Mutations in an antibody Fv against an archaeal RidA family protein

The target is a RidA family protein from Archaea: MKGIPELPNHPKPVGPYSHCVVANGLVFISGQAPLRPGAKSGEWAAADIGGQTRQCLRNIQSILEELDLGLRSVVRTTVLLSDPGDFAAMNEAYREFFPEEPPARSTVRLGLELPGLRVSIDAIAVYEPQTEE

The starting Fv, with VH and VL each numbered sequentially, is: VH: QVQLVQSGAEVKKPGASVKVSCKASGYTGIRLRINWMRQAPGQGLEWMGWIQRIGGPTKYADKFQGRVTFTLDTSISTAYMELSRLRSDDTAVYYCARAPGRFTLTIGYWGQGTLVTVSS VL: DVVMTQSPLSLPVTLGQPASISCRSSQSVLALDGINYLHWYLQKPGQSPQLLIYKASDRASGVPDRFSGSGSGTDFTLKISRVEAEDVGVYYCMQNLHHPYTFGQGTKLEIK

Modelled complex:
Amino acid sequence: MKGIPELPNHPKPVGPYSHCVVANGLVFISGQAPLRPGAKSGEWAAADIGGQTRQCLRNIQSILEELDLGLRSVVRTTVLLSDPGDFAAMNEAYREFFPEEPPARSTVRLGLELPGLRVSIDAIAVYEPQTEE
Amino acid sequence: QVQLVQSGAEVKKPGASVKVSCKASGYTGIRLRINWMRQAPGQGLEWMGWIQRIGGPTKYADKFQGRVTFTLDTSISTAYMELSRLRSDDTAVYYCARAPGRFTLTIGYWGQGTLVTVSS
Amino acid sequence: DVVMTQSPLSLPVTLGQPASISCRSSQSVLALDGINYLHWYLQKPGQSPQLLIYKASDRASGVPDRFSGSGSGTDFTLKISRVEAEDVGVYYCMQNLHHPYTFGQGTKLEIK
């Protein structure tokens, strides 16, 4: 069954998509830009790739926490980079959030060119609700 | 039909502790955040906090921090609220409550309430 | 803490007549997702509170359509188009956007 969680700390999407969809035991999280809650496009949380990577992952973590989940539930990420030269520095920040048993990952070129935007990250997590009688 | 059934009324002396149970029955059990509220006689409702899962995040209203502990036993679908160092102004009906569904934060289903009387 | 202020605190109403209850929050309860985290409850004499209206305007399951909610941000209203005897009790608004979650003082509805 498809569900769209209430996410009071996350602004409405700027287009025809949901930030988060739960279906068939999986959580699908739309690409997260490096924006603090309430920030407008272009107000990236940091200028550097490390700071932007951390903010993307914090946004994913925040969505999962609304569902009583954590980053350990993430099984897949896609990292979209504007500049392939940022790969090593992105990994340094990324490792902080996935130090053990990291998810499967694709790293691809971010084709959307916005000033100062260096990274966007999406995720898929396992939603294993506790079954009670 | 989902039901939250609470333990029976208690009479306690000042300085004692009380542990109120809240058993979820029906098809869903405890799958989401359990909120705890209380209502002193003739007074309004007061939120005490919530618990989400064993070992997970728990939130206590500052007023009760240090005196209240929420626990869960998922094997029997039961939440517990323990309030220590009881005072006469802790006399109240205590309620557990949860959301009607997994994807909403609304507090929708309430237990029947447990009267706790603290008197010398 | 967010203070929820209800008006009136006592509401005597003639059967069949409309009733209106106001709830004002000291901070906005309109979240970034566009949802008002403001809910209305009825506590009938001797009973647990029951959810009437959630997210400012959505009726809970089984609630008659004579109950309606409106408002956004800081100012909210619960209306009963035609009061019936079973509507007697204390009405509470509640916000669950800001910690701690807080309730209004209650509005006691009575048939006069």

All structures and effects on binding described here come from a computational model, and none has been measured.

The first variant changes VL leucine 97, which only grazes target Pro8, to tyrosine. The predicted effect on binding is strongly unfavorable. The model cannot place this Fv with confidence, perhaps because the larger ring does not fit beside the target loop.

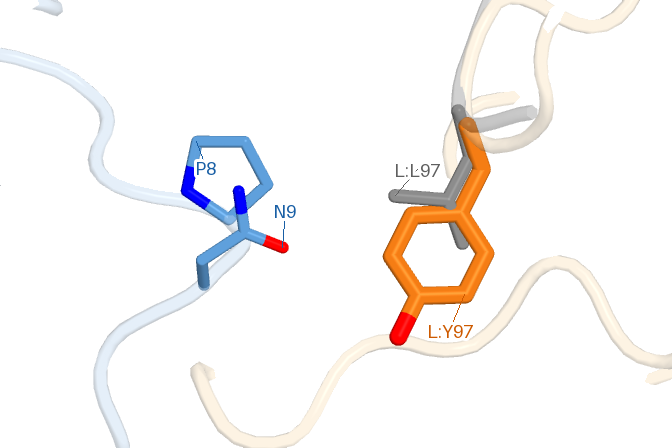
VL leucine 97 to tyrosine, overlaid on the parent pose near target Pro8 and Asn9, with the old side chain gray, the new one orange and target residues blue. The close-ups each come from a single predicted structure, whose polar contacts are dashed; the text goes by what most predictions agree on, which may be fewer bonds.

VL aspartate 33, which rests against target Leu7 and Pro8, is mutated to methionine. Predicted binding moves downward, and no reliable complex emerges. A long, nonpolar side chain seems ill suited here, despite the nonpolar neighbors.

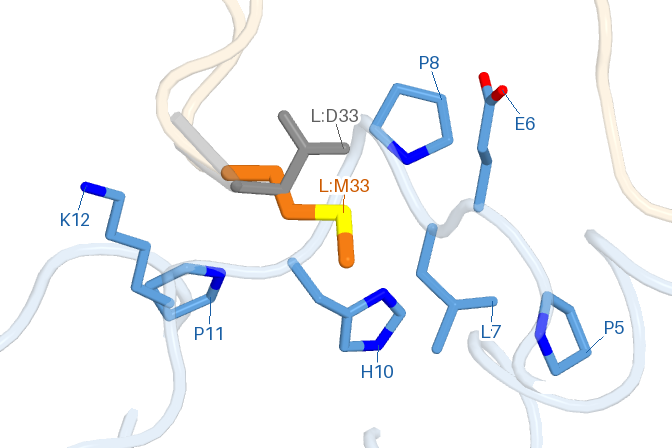
VL aspartate 33 to methionine, near target Leu7, Pro8 and His10.

The same VL aspartate 33 is next changed to asparagine. Against the parent sequence, the computed outcome is positive, and the mutation is carried forward. VL Asn33 keeps both contacts and adds a backbone hydrogen bond with target His10. Target Glu6 gains a hydrogen bond from VL Tyr37 but loses one from VH Leu105. Removing the charge while preserving size and polarity probably makes this residue easier to bury.

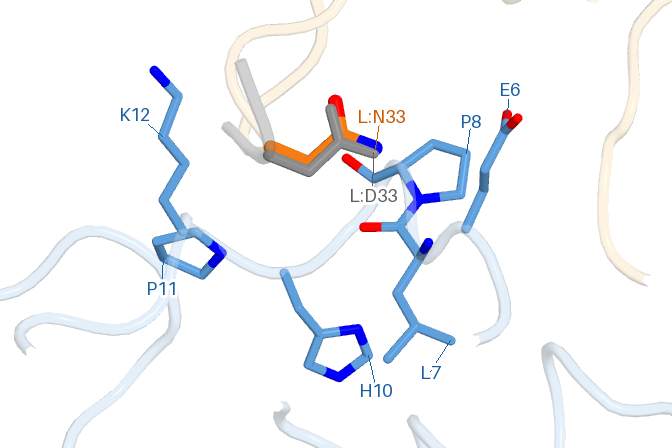
VL aspartate 33 to asparagine, near target Leu7, Pro8 and His10.

One variant pairs VH arginine 102 to asparagine with VH leucine 105 to aspartate. The arginine brushes target Met1, and the leucine lies against target Pro8. The computed call is a large loss of binding, with no dependable placement of the Fv. A charge against the proline ring is a plausible cause, although the two mutations cannot be separated.

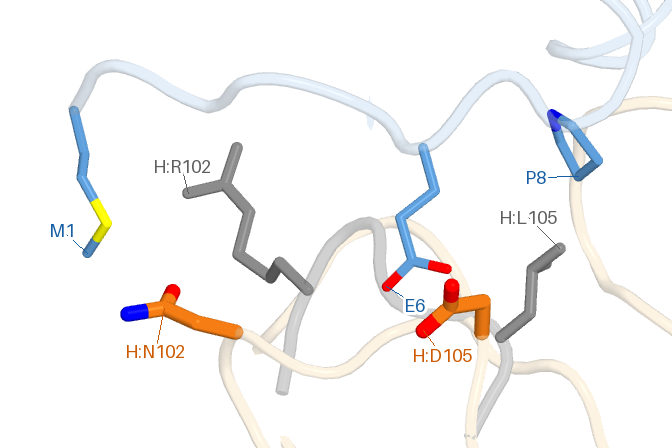
VH arginine 102 to asparagine and leucine 105 to aspartate, overlaid on the parent pose with target Met1, Glu6 and Pro8.

VH tyrosine 27 to isoleucine is combined with VL asparagine 33 to tryptophan. The tyrosine skims target Gln130 and Glu132, while the asparagine meets target Leu7, Pro8 and His10. The model points to a large loss in affinity and leaves the binding geometry uncertain. Tryptophan may be too bulky, consistent with the methionine result, but the VH mutation could also contribute.

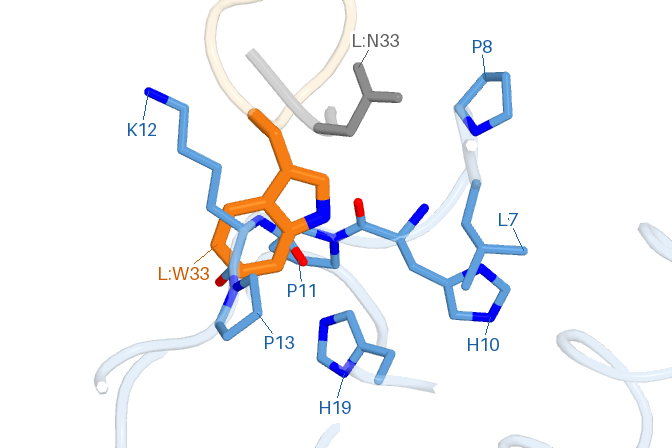
VL asparagine 33 to tryptophan, overlaid on the parent pose near target Leu7, Pro8 and His10.

VL lysine 55, which forms a salt bridge with target Glu6, is changed to tyrosine. The calculations indicate that this disfavors complex formation. Tyrosine touches the glutamate and hydrogen bonds to it, but the salt bridge disappears, as do the glutamate's hydrogen bonds with VH Phe103 and Thr104. The positive charge likely holds target Glu6 where both chains can reach it.

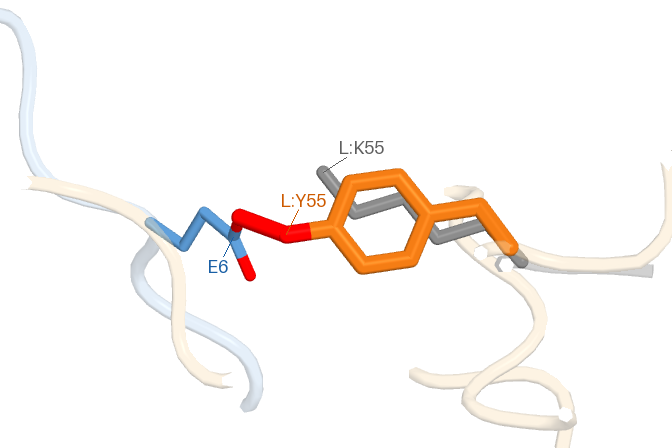
VL lysine 55 to tyrosine, beside target Glu6.

VH arginine 102, with its marginal contact to target Met1, is now mutated to proline. The predicted effect is favorable, and this variant becomes the parent sequence. Proline itself hardly reaches target Pro5. However, VH Arg31 and Leu105 gain hydrogen bonds with target Glu6, and VH Phe103 meets target Met1, while contacts from VH Pro57 and VL Leu32 to target Asp68 and His10, respectively, lapse. Proline may help by stiffening CDR-H3 in a useful shape.

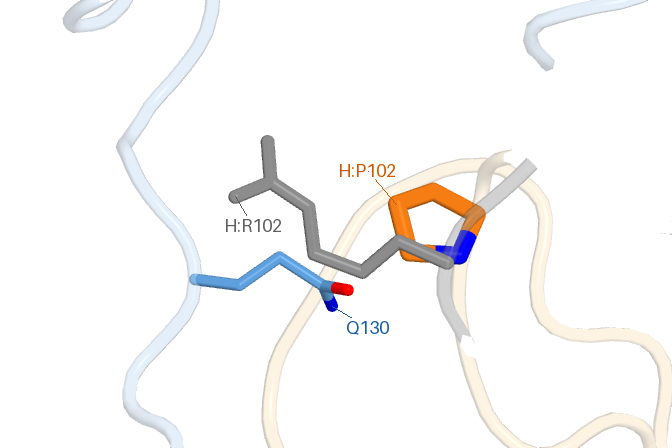
VH arginine 102 to proline, with target Gln130 and the earlier binder overlaid on the new pose.

VH isoleucine 30 to leucine is tested with VH proline 102 to tyrosine. The isoleucine sits against target Leu67, Leu69 and Tyr127, whereas the proline makes little contact. The modelled direction for binding is downward. The Fv shifts, VH Leu30 has no steady partner, and VH Tyr102 meets target Tyr127. VH Arg31 also loses its hydrogen bonds to the backbone of target Glu6 and Glu66. Either poorer nonpolar fit or a looser loop could be responsible.

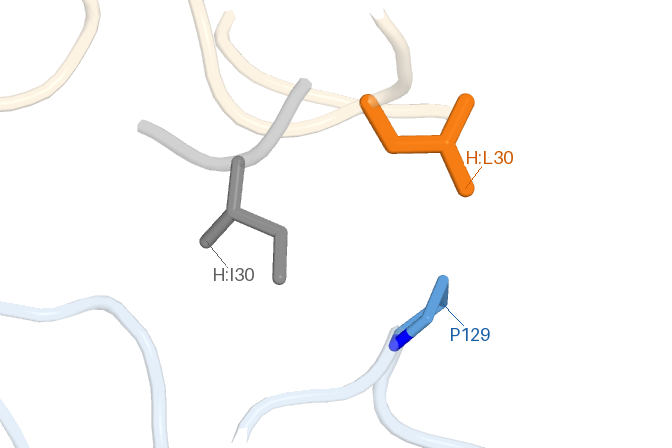
VH isoleucine 30 to leucine, with target Pro129 and the parent overlaid on the new pose.

Another variant joins VH threonine 28 to tyrosine with VH glutamine 52 to lysine. The threonine makes a backbone hydrogen bond to target Gln130, and the glutamine touches target Asp68. Relative to the parent sequence, the computed outcome is negative. Tyrosine lies against target Pro129 and lysine forms a salt bridge with target Asp68, but the Fv moves and VH Arg31 loses the same bonds. The new charge pair apparently cannot offset the disruption.

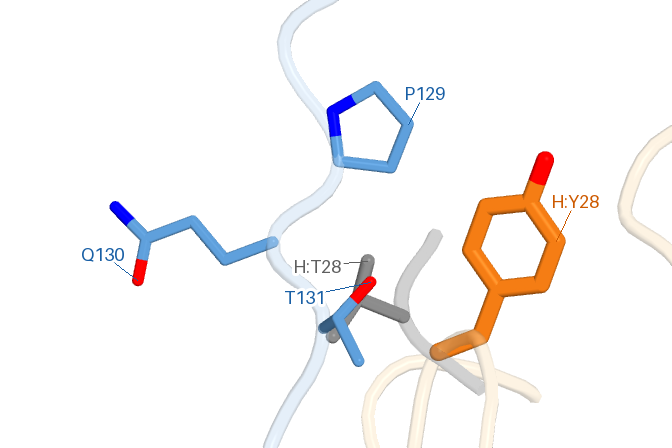
VH threonine 28 to tyrosine, near target Pro129, Gln130 and Thr131.

VH glutamine 52 to lysine is then tested alone, beside target Asp68. The predicted call is essentially no change in binding, so the parent sequence stays. In a shifted pose, lysine touches the aspartate without forming a salt bridge. This suggests that VH Tyr28 was the main liability in the preceding pair.

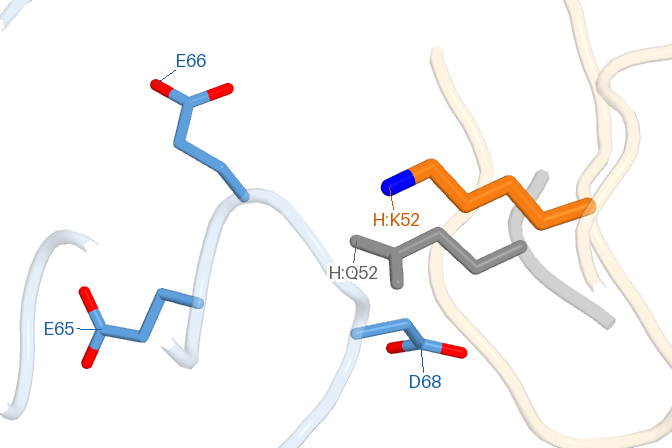
VH glutamine 52 to lysine, near target Glu65, Glu66 and Asp68.

VL alanine 31, which lies against target Pro8, is mutated to aspartate. The prediction reads as a large loss in affinity, and the model finds no convincing complex. A methyl group probably suits the proline ring far better than a larger, charged group that must shed water.

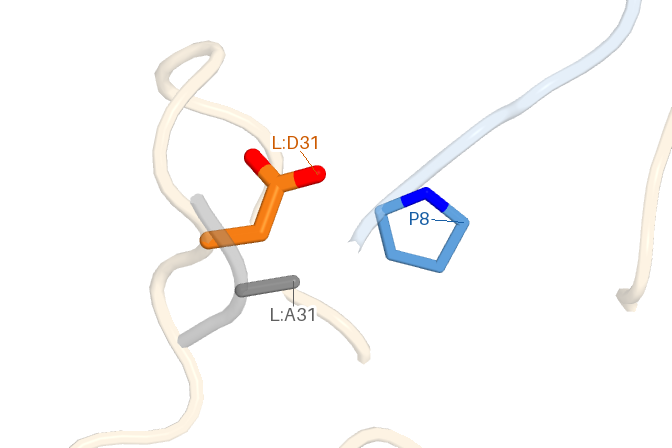
VL alanine 31 to aspartate, beside target Pro8.

VH glutamine 52 to lysine, at the target Asp68 contact, is next paired with VL leucine 32 to glutamate. The leucine touches target Asn9 and Pro11 and shares a backbone hydrogen bond with target Pro8. By calculation, the pair disfavors complex formation. The Fv shifts and lysine forms a salt bridge with target Asp68, while glutamate keeps the leucine's contacts except for target Pro11. Since the lysine alone is neutral, lost nonpolar packing at VL position 32 is the likelier cause.

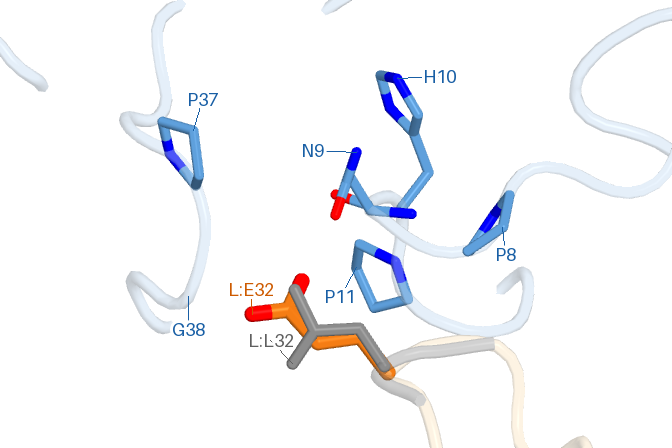
VL leucine 32 to glutamate, near target Pro8, Asn9 and Pro11.

VH arginine 31 to isoleucine accompanies VH threonine 104 to tyrosine. The arginine bonds to the backbone of target Glu6 and Glu66 and lies along target Glu66 through Asp68, while the threonine hydrogen bonds to target Glu6. The predicted effect on binding is strongly unfavorable. In the altered pose, isoleucine has no stable contact, tyrosine only brushes target Glu6, and VH Phe103 loses its backbone bond there. The missing hydrogen bonds probably matter, though neither mutation is isolated.

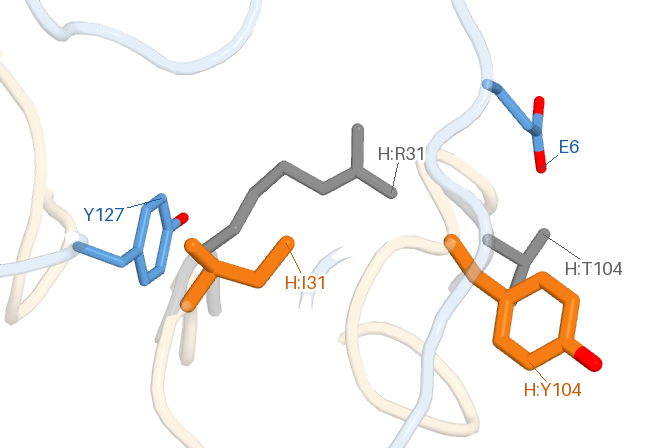
VH arginine 31 to isoleucine and threonine 104 to tyrosine, with target Glu6 and Tyr127 and the parent overlaid on the new pose.

VH isoleucine 54 to leucine is combined with VH proline 100 to isoleucine. VH Ile54 grazes target Asp68, and VH Pro100 has no consistent target contact. Predicted binding moves upward, and both mutations enter the parent sequence. VH Leu54 rests on target Gln130, VH Arg53 gains a salt bridge with target Glu132, and VH Ile30 reaches target Val22. VH Ile100 makes no steady contact but might adjust its loop, so the credit cannot be assigned to either mutation.

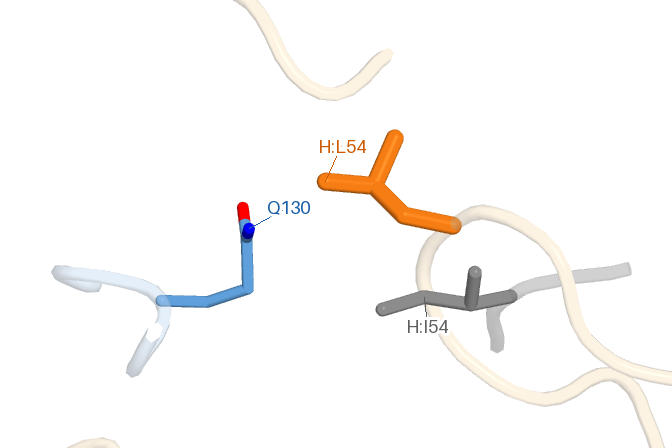
VH isoleucine 54 to leucine, beside target Gln130.

VL alanine 31, still against target Pro8, is changed to leucine. Compared with the parent sequence, the computed outcome is strongly negative. Leucine touches target Pro8 and Lys12, and CDR-H1 gains hydrogen bonds to target Thr131 and Glu132. However, VH Arg33 and Arg53 lose their salt bridges, and VH Arg31 loses its bond to target Glu6. Together with the aspartate result, this suggests that the position needs a small side chain.

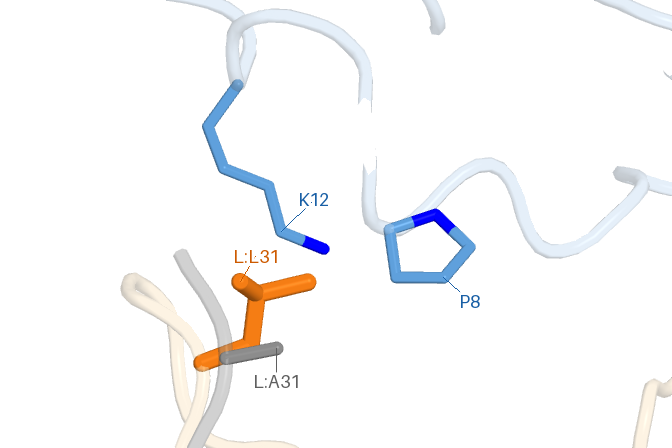
VL alanine 31 to leucine, with target Pro8 and Lys12 and the parent overlaid on the new pose.

The best design carries VL Asn33 with VH Leu54, Ile100 and Pro102, and is predicted to bind far better than the starting Fv. Its sequence is: VH: QVQLVQSGAEVKKPGASVKVSCKASGYTGIRLRINWMRQAPGQGLEWMGWIQRLGGPTKYADKFQGRVTFTLDTSISTAYMELSRLRSDDTAVYYCARAIGPFTLTIGYWGQGTLVTVSS VL: DVVMTQSPLSLPVTLGQPASISCRSSQSVLALNGINYLHWYLQKPGQSPQLLIYKASDRASGVPDRFSGSGSGTDFTLKISRVEAEDVGVYYCMQNLHHPYTFGQGTKLEIK

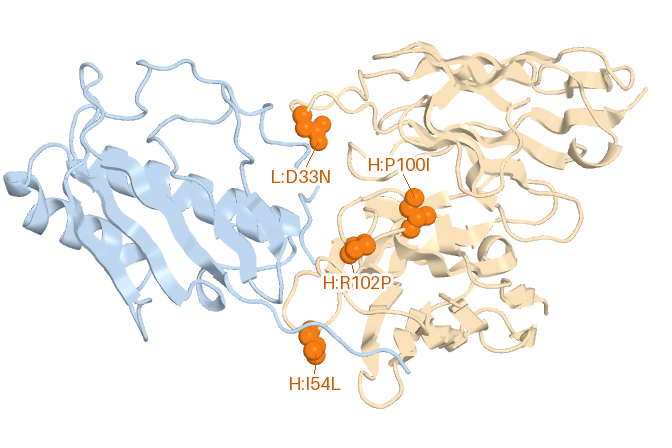
The final complex, with the target pale blue, the binder pale orange and the side chains that differ from the start as orange spheres.

The predictions favor a close fit around the target's N-terminal loop. Target Glu6 takes a positive charge from VL Lys55 and hydrogen bonds from VL Tyr37, VH Arg31 and VH residues 103 to 105, with VH Phe103 covering the neighboring target residues. Around target Pro8, the preferred side chains are small at VL 31, nonpolar at VL 32 and VH 105, and compact, polar and neutral at VL 33. Proline is favored at VH 102, probably for loop shape.

Beyond that loop, the favored design sets nonpolar VH Ile30 against target Val22, Leu67 and Tyr127, and pairs VH Arg33 and Arg53 with target Asp68 and Glu132. VH Leu54 and Ile100 are favored together, while VH 52 accepts glutamine or lysine. The predictions argue against added bulk or negative charge near target Pro8, and against new contacts that come at the expense of the bonds around target Glu6.